An arginine rises from a strand of the target, adenosylmethionine decarboxylase from Hyphomicrobiales, next to a patch of hydrophobic side chains. The binder modelled against this site is a nanobody. Every structure here is computed, and every effect is judged from a prediction, with no laboratory measurement.

Target sequence: MNNARFLTDSRRIIKALRQASKDAHANLLAVHHHIFTPDGGVTAFALLAESHISIHTWPESSYAALDIFMCGACDPLACLPALTSALLPSRLVITRVMRGIASCEALALASD

Starting nanobody: EVQLVESGGGLVQAGGSLRLSCVASGIILREHVIAWYRQPPGNERDWVATIDSRSTAYADSVKGRFTVSRDNAKNTLYLQMNSLEPEDTATYYCWDLQNNIWGQGTLVTVSS

A model of the two together, with the target as the first chain:
């Protein structure tokens, strides 16, 4: 579903970021967000120890982009249930990237 | 056309085991992020496990009891369920997150 209603729901998005961090057993340090006028797009960022999760929504385009970057024992796959439940995307494009010489992985997600 | 077909469900006594299969056509499973979900009677779908080319993540409620594996030659994903309990009773689905395609589901009933 590409329903613009969910793309403007900052409380739902923030709750999803907290749950995704918990599911991945990540050390959540802070969550920040901003709501843009007039379309209600949300930028939200979960600051984690040596990791992060970000989401940007464009309700006017029925589009969202997410980045999940995690190092160490945390697995970004564990974040997907909470994030997909919050956005209910009709289609999800996933790009997976290994980074650096350490065990860091990024998942870049786009919903349309 | 992408299709996912689950099988292997049935009636089993508590403490027993079952292995579910998810056979894919129209995609190459190892190139996609695939999840197992379950829907208990009268409830919403709950996440069980997610697998990509590299790793598998599990919901806390099934860790240590359930194992996902993949047979690339058969383009088939497996869910090995051990130490089953009545609360594991549900219809089990596989889901291609990238194409947003669900299988039809296979019913697992765990009796006491």
């Amino acid at each position: 579903m590409n329903n613009a209603r969910f793309l403007t729901d900052s409380r739902r998005i923030i709750k999803a970021l907290r749950q995704a961090s918990k599911d991945a057993h990540a050390n959540l340090l802070a969550v920040h967000h901003h709501i843009f006028t007039p379309d209600g797009g949300v930028t939200a960022f979960a600051l984690l120890a040596e990791s992060h999760i970000s989401i940007h929504t464009w309700p006017e385009s029925s589009y969202a982009a997410l980045d999940i970057f995690m190092c160490g024992a945390c697995d970004p796959l564990a974040c997907l249930p909470a994030l997909t439940s919050a956005l209910l995307p009709s289609r999800l494009v996933i790009t997976r990237v290994m980074r650096g010489i350490a065990s860091c992985e990024a998942l870049a997600l786009a919903s349309d | 056309e992408v299709q996912l077909v689950e099988s292997g469900g049935g009636l089993v006594q508590a403490g027993g085991s079952l292995r579910l299969s998810c056979v894919a056509s129209g995609i190459i499973l190892r190139e996609h992020v695939i999840a197992w979900y379950r829907q208990p009677p009268g409830n919403e779908r709950d996440w069980v496990a997610t697998i990509d080319s590299r790793s598998t993540a599990y919901a806390d409620s099934v860790k240590g009891r359930f194992t996902v594996s993949r047979d690339n030659a058969k383009n088939t994903l497996y869910l090995q369920m051990n130490s089953l309990e009545p609360e594991d009773t549900a219809t089990y689905y596989c889901w291609d997150l990238q194409n947003n395609i669900w299988g039809q589901g296979t019913l697992v009933t765990v009796s006491s």

Numbering runs sequentially along each chain, without an antibody scheme. The arginine is target R96, and the patch includes target L77, L80 and I94. Each trial modifies the current lead, the best design so far.

## Trial 1: N99S

Binder N99, in CDR3, only grazes target S90. Shortening it to serine gives a large predicted gain, and this design becomes the current lead. Serine touches S90 just as lightly, so the contacts do not explain the improvement.

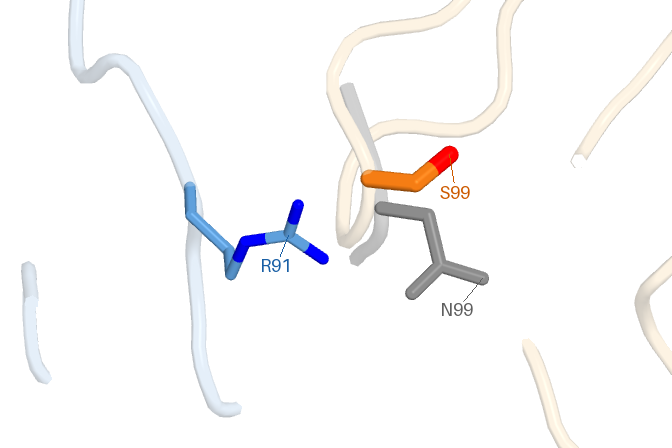
N99S near target R91, with the old side chain gray, the new one orange and target residues blue. Throughout, dashed lines are the polar contacts of just the one model drawn; the text counts only contacts that most of the models share.

## Trial 2: S55W

Binder S55, in CDR2, hydrogen bonds to target D75 and R96. With tryptophan there, predicted binding is much weaker. The ring rests against target M98 and E105, but both hydrogen bonds disappear. A hydroxyl can donate to an acid while accepting from an arginine, and the new packing apparently cannot replace that.

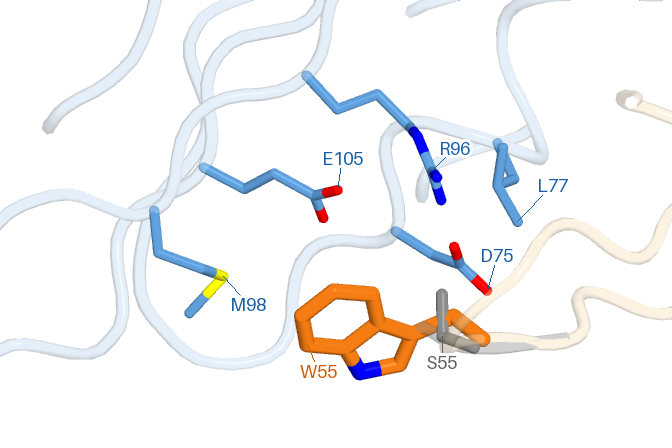
S55W with target D75, L77, R96, M98 and E105.

## Trial 3: T56K

Binder T56, also in CDR2, brushes target D75 and L77. Lysine is predicted to be very damaging. No reliable model of the complex emerges, so the cause is unclear, but a nearby acid evidently does not guarantee that a positive charge will help.

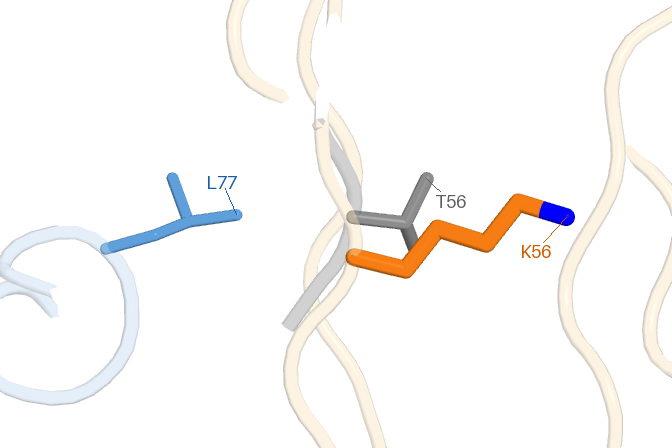
T56K beside target L77.

## Trial 4: T56A + Q98N

Binder T56 lies lightly against target D75 and L77, while Q98 in CDR3 packs against target I94. The pair is predicted to be advantageous, and both changes enter the current lead. A56 keeps the faint contacts, and N98 forms a backbone-to-backbone hydrogen bond with target L92. The shorter amide may let the loop settle against that strand, though neither change can be credited alone.

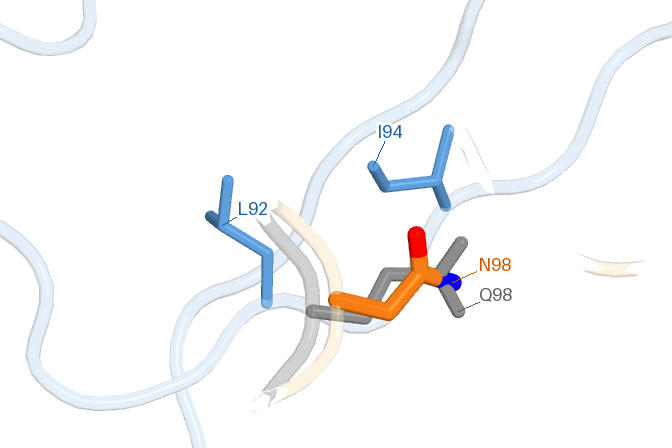
Q98N with target L92 and I94.

## Trial 5: S55K

Lysine replaces the binder serine that links target D75 and R96. The result is a large predicted loss. K55 forms salt bridges with target D75 and E105, but the bond to R96 goes, and binder T50 loses its packing against target L77. Accommodating the long side chain probably disturbs the fit of CDR2.

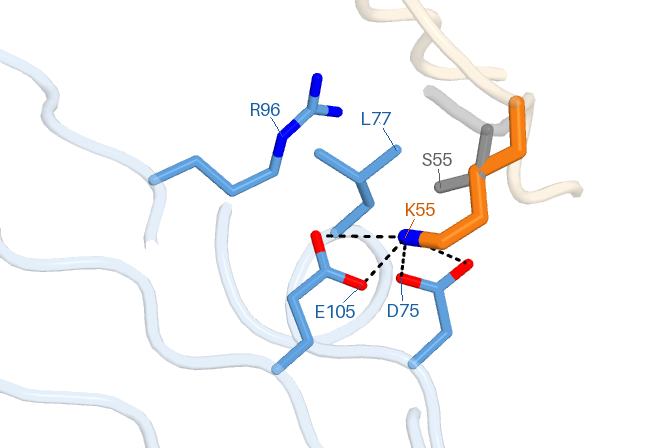
S55K with target D75, L77, R96 and E105.

## Trial 6: A56T + N98F

Binder A56 skims target D75 and L77, and N98 bonds through its backbone to target L92. Predicted binding falls sharply with this pair, and the nanobody cannot be placed with confidence. Earlier leads accommodate threonine at 56, so the bulky phenylalanine is the likelier cause, although it is not tested alone.

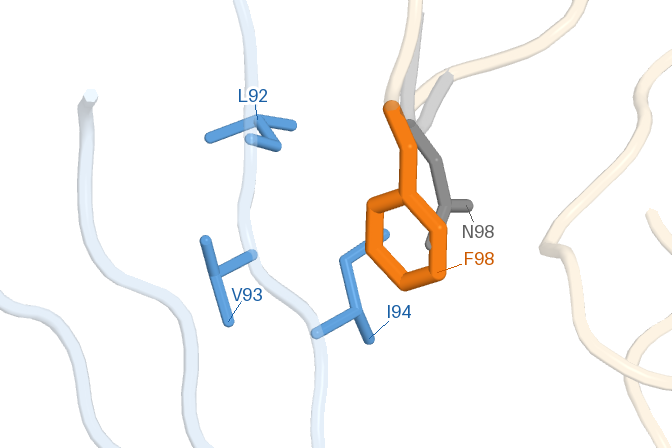
N98F, laid onto the earlier design's pose, with target L92, V93 and I94.

## Trial 7: S55T + A56L

These changes enlarge binder S55, the partner of target D75 and R96, and A56, which just reaches target D75 and L77. Together they are predicted to be strongly damaging, leaving no dependable pose. Threonine retains a hydroxyl, but its extra methyl, the leucine, or both may crowd the loop.

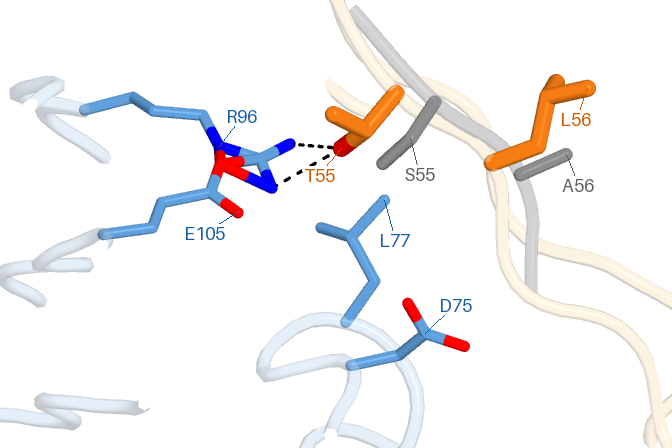
S55T + A56L with target D75, L77, R96 and E105.

## Trial 8: V33I + R54V

Binder V33, in CDR1, contacts target I94. R54, in CDR2, lies against target M98 and R96, despite sharing the latter's charge. The combination brings a large predicted loss. I33 extends its packing to target L77 and L80, while V54 hardly reaches target R96 and E105. Lost arginine packing may outweigh any relief of repulsion, or isoleucine may overfill its space; the trial cannot separate these.

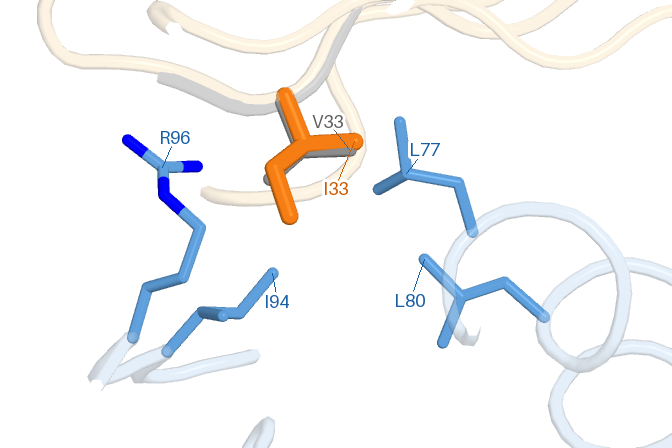
V33I with target L77, L80, I94 and R96.

## Trial 9: S55R

Arginine takes the place of binder S55 and its hydrogen bonds to target D75 and R96. Predicted binding is far weaker. R55 pairs with target D75 and E105 but brings positive charge close to R96, and binder D52 stops packing against that residue. As with tryptophan and lysine, a large side chain seems a poor substitute for the compact hydroxyl bridge.

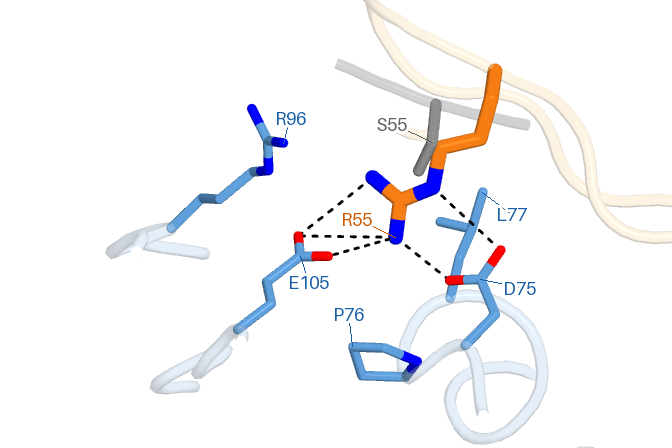
S55R with target D75, P76, L77, R96 and E105.

## Trial 10: S55W + N98Y

Aromatic rings replace binder S55, bonded to target D75 and R96, and N98, bonded to the backbone of target L92. The predicted loss is severe, and no convincing complex is found. S55W is already damaging alone, so little can be inferred about the tyrosine.

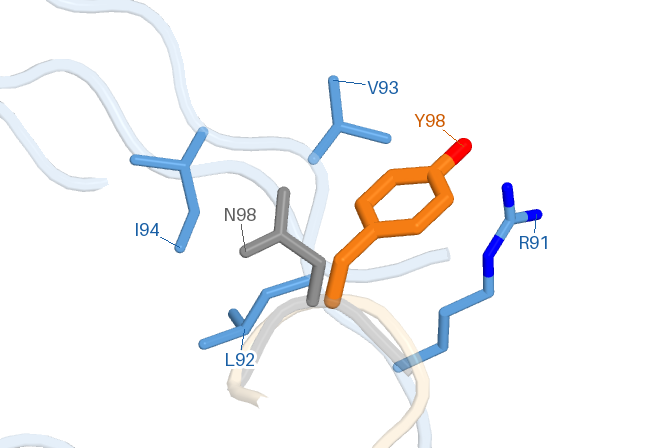
N98Y, laid onto the earlier design's pose, with target R91, L92, V93 and I94.

## Trial 11: N98L

Leucine replaces binder N98, whose backbone pairs with target L92. This single change is predicted to be highly damaging, and the binder's placement becomes uncertain. The two side chains are similar in shape, which suggests that the polar amide matters, perhaps in setting the loop's conformation.

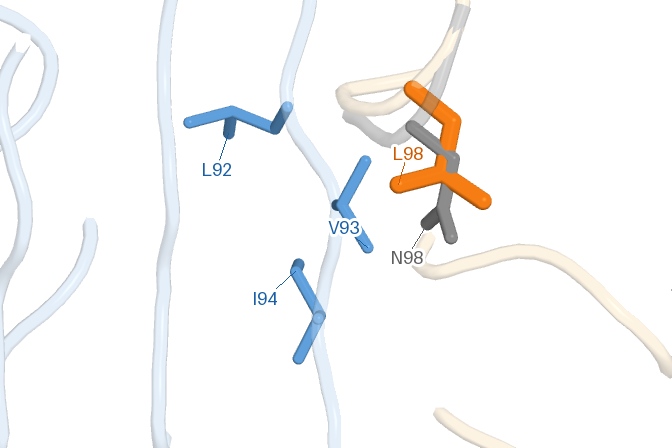
N98L with target L92, V93 and I94.

## Trial 12: W95Y

Binder W95, at the base of CDR3, packs against target T84 on a helix. With tyrosine, predicted binding is stronger, and the change joins the current lead. Y95 has no persistent target contact, and binder N100 loses a hydrogen bond to the backbone of target S90. These losses do not account for the gain; the smaller ring may let CDR3 sit more comfortably.

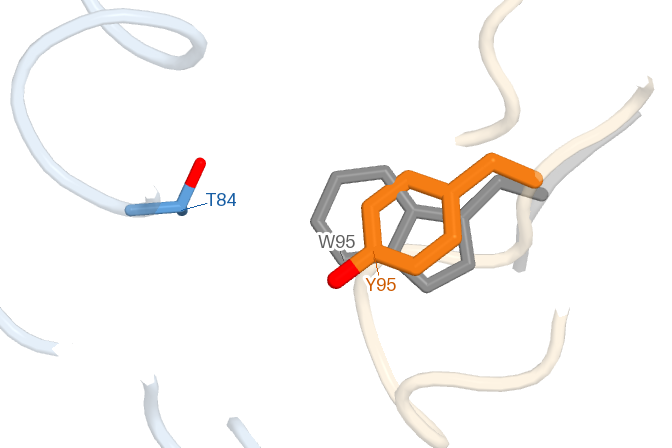
W95Y near target T84.

## Trial 13: N98L

In the current lead, binder N98 both bonds to the backbone of target L92 and packs against target I94. Leucine produces a predicted loss, milder than in trial 11. L98 keeps the I94 contact but loses the backbone bond, and binder R54 is no longer close to target R96. Hydrophobic contact alone appears unable to match asparagine.

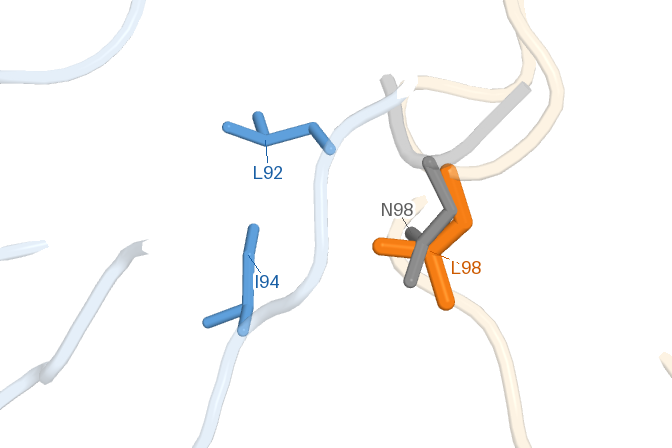
N98L with target L92 and I94.

## Trial 14: S99N

Binder S99 has only glancing contact with target S90 and R91. Restoring asparagine is predicted to be tolerated, with essentially no change, and the current lead keeps serine. N99 adds a hydrogen bond to target R91 without evident benefit. The strong preference in trial 1 therefore seems to depend on the surrounding sequence.

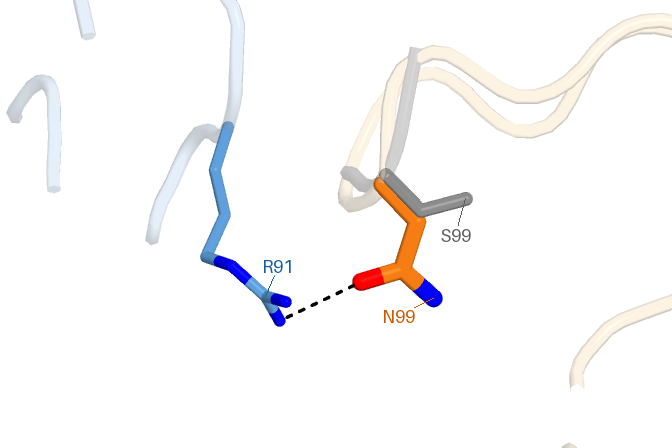
S99N beside target R91.

## Trial 15: N98T

Threonine replaces binder N98, which engages target L92 and I94. Predicted binding becomes much weaker. T98 preserves the backbone bond to L92 but loses the packing against I94. That bond is apparently insufficient by itself, and a side chain branching so near the backbone may fit poorly.

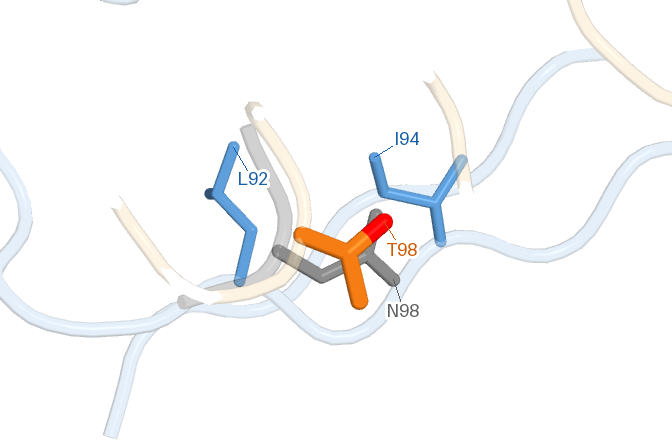
N98T with target L92 and I94.

## Trial 16: D52S

Binder D52, in CDR2, forms a salt bridge with target R96 and packs against both it and target L77. Serine causes a large predicted loss, with no trustworthy pose. It removes both charge and reach, either of which could be needed to hold the arginine.

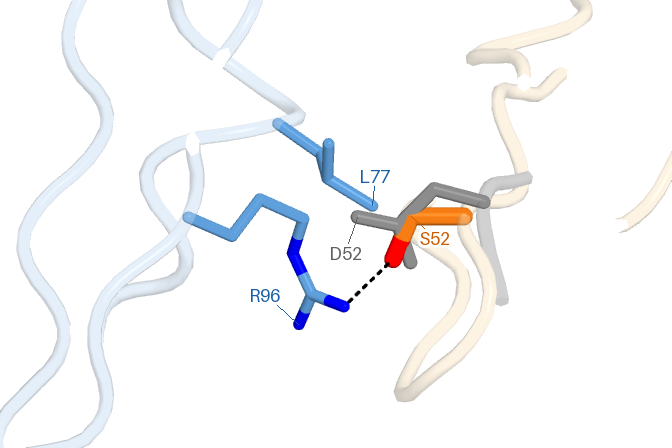
D52S with target L77 and R96.

## Trial 17: D52N

Asparagine preserves the shape of binder D52, which lies against target L77 and pairs with target R96, but removes its charge. This too is predicted to be very damaging, and the complex is again poorly defined. Together with the serine result, this points to the negative charge as the essential feature.

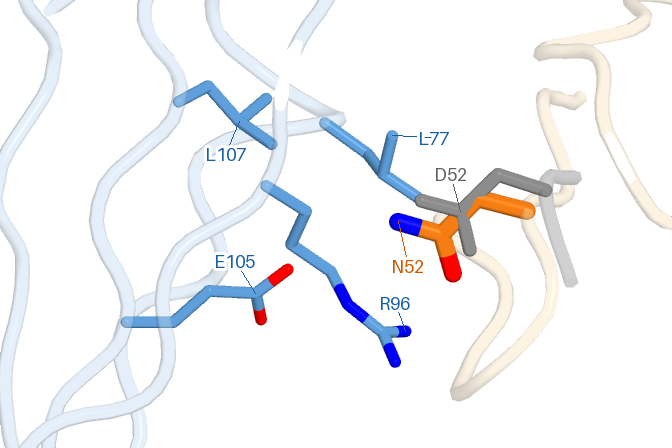
D52N with target L77, R96, E105 and L107.

## Trial 18: R54P + N100S

Binder R54 rests on target R96 and M98. N100, in CDR3, bonds to the backbone of target P89 and packs against target S90. The pair gives a large predicted loss. S100 keeps those contacts and adds a bond to the S90 backbone, while P54 scarcely reaches R96. Binder D52 gains a backbone hydrogen bond to R96, but S55 loses its bond to target D75. Proline may distort CDR2, although neither change is isolated.

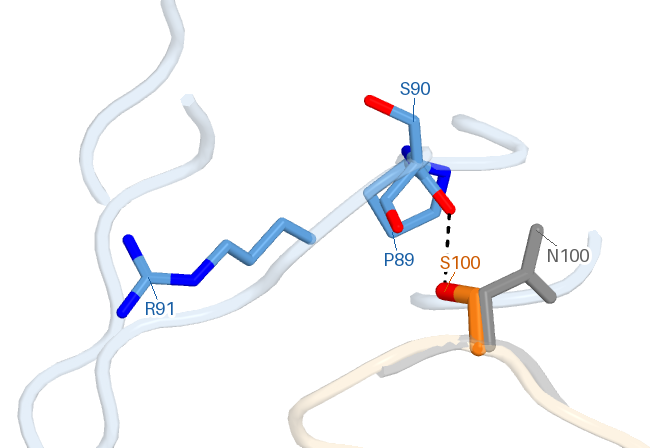
N100S with target P89, S90 and R91.

## What the predictions favor

The best design is the lead from trial 12, carrying T56A + W95Y + Q98N + N99S. Its interface is confidently modelled, and its predicted binding is much stronger than that of the starting nanobody.

Final nanobody: EVQLVESGGGLVQAGGSLRLSCVASGIILREHVIAWYRQPPGNERDWVATIDSRSAAYADSVKGRFTVSRDNAKNTLYLQMNSLEPEDTATYYCYDLNSNIWGQGTLVTVSS

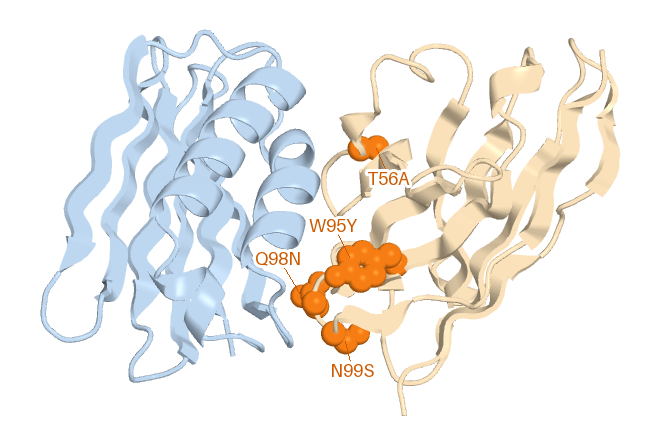
The whole final complex, with the target pale blue, the binder pale orange and side chains that differ from the start as orange spheres.

The predictions favor a precise polar fit around target R96: an aspartate at binder 52 to pair with it, and a serine at 55 to link it to target D75. At 56, alanine or threonine is accommodated. Binder R54 supplies packing against target R96 and M98, though it is never replaced alone.

In CDR3, they favor asparagine at 98, combining a backbone bond to target L92 with contact to target I94. Tyrosine is preferred to tryptophan at 95, while 99 accepts serine or asparagine in the final context.

Around these positions, binder V33, T50, A57 and L97 cover the hydrophobic patch, and N100 meets target P89 and S90. In the framework, W47 lies on target A78 and P81, and D60 bonds to target H25. The individual importance of these contacts is untested.

The predictions argue against neutralizing 52, placing large residues at 55 or lysine at 56, and exchanging the amide at 98 for leucine or threonine. Even new salt bridges are disfavored here when they displace the compact network around target R96.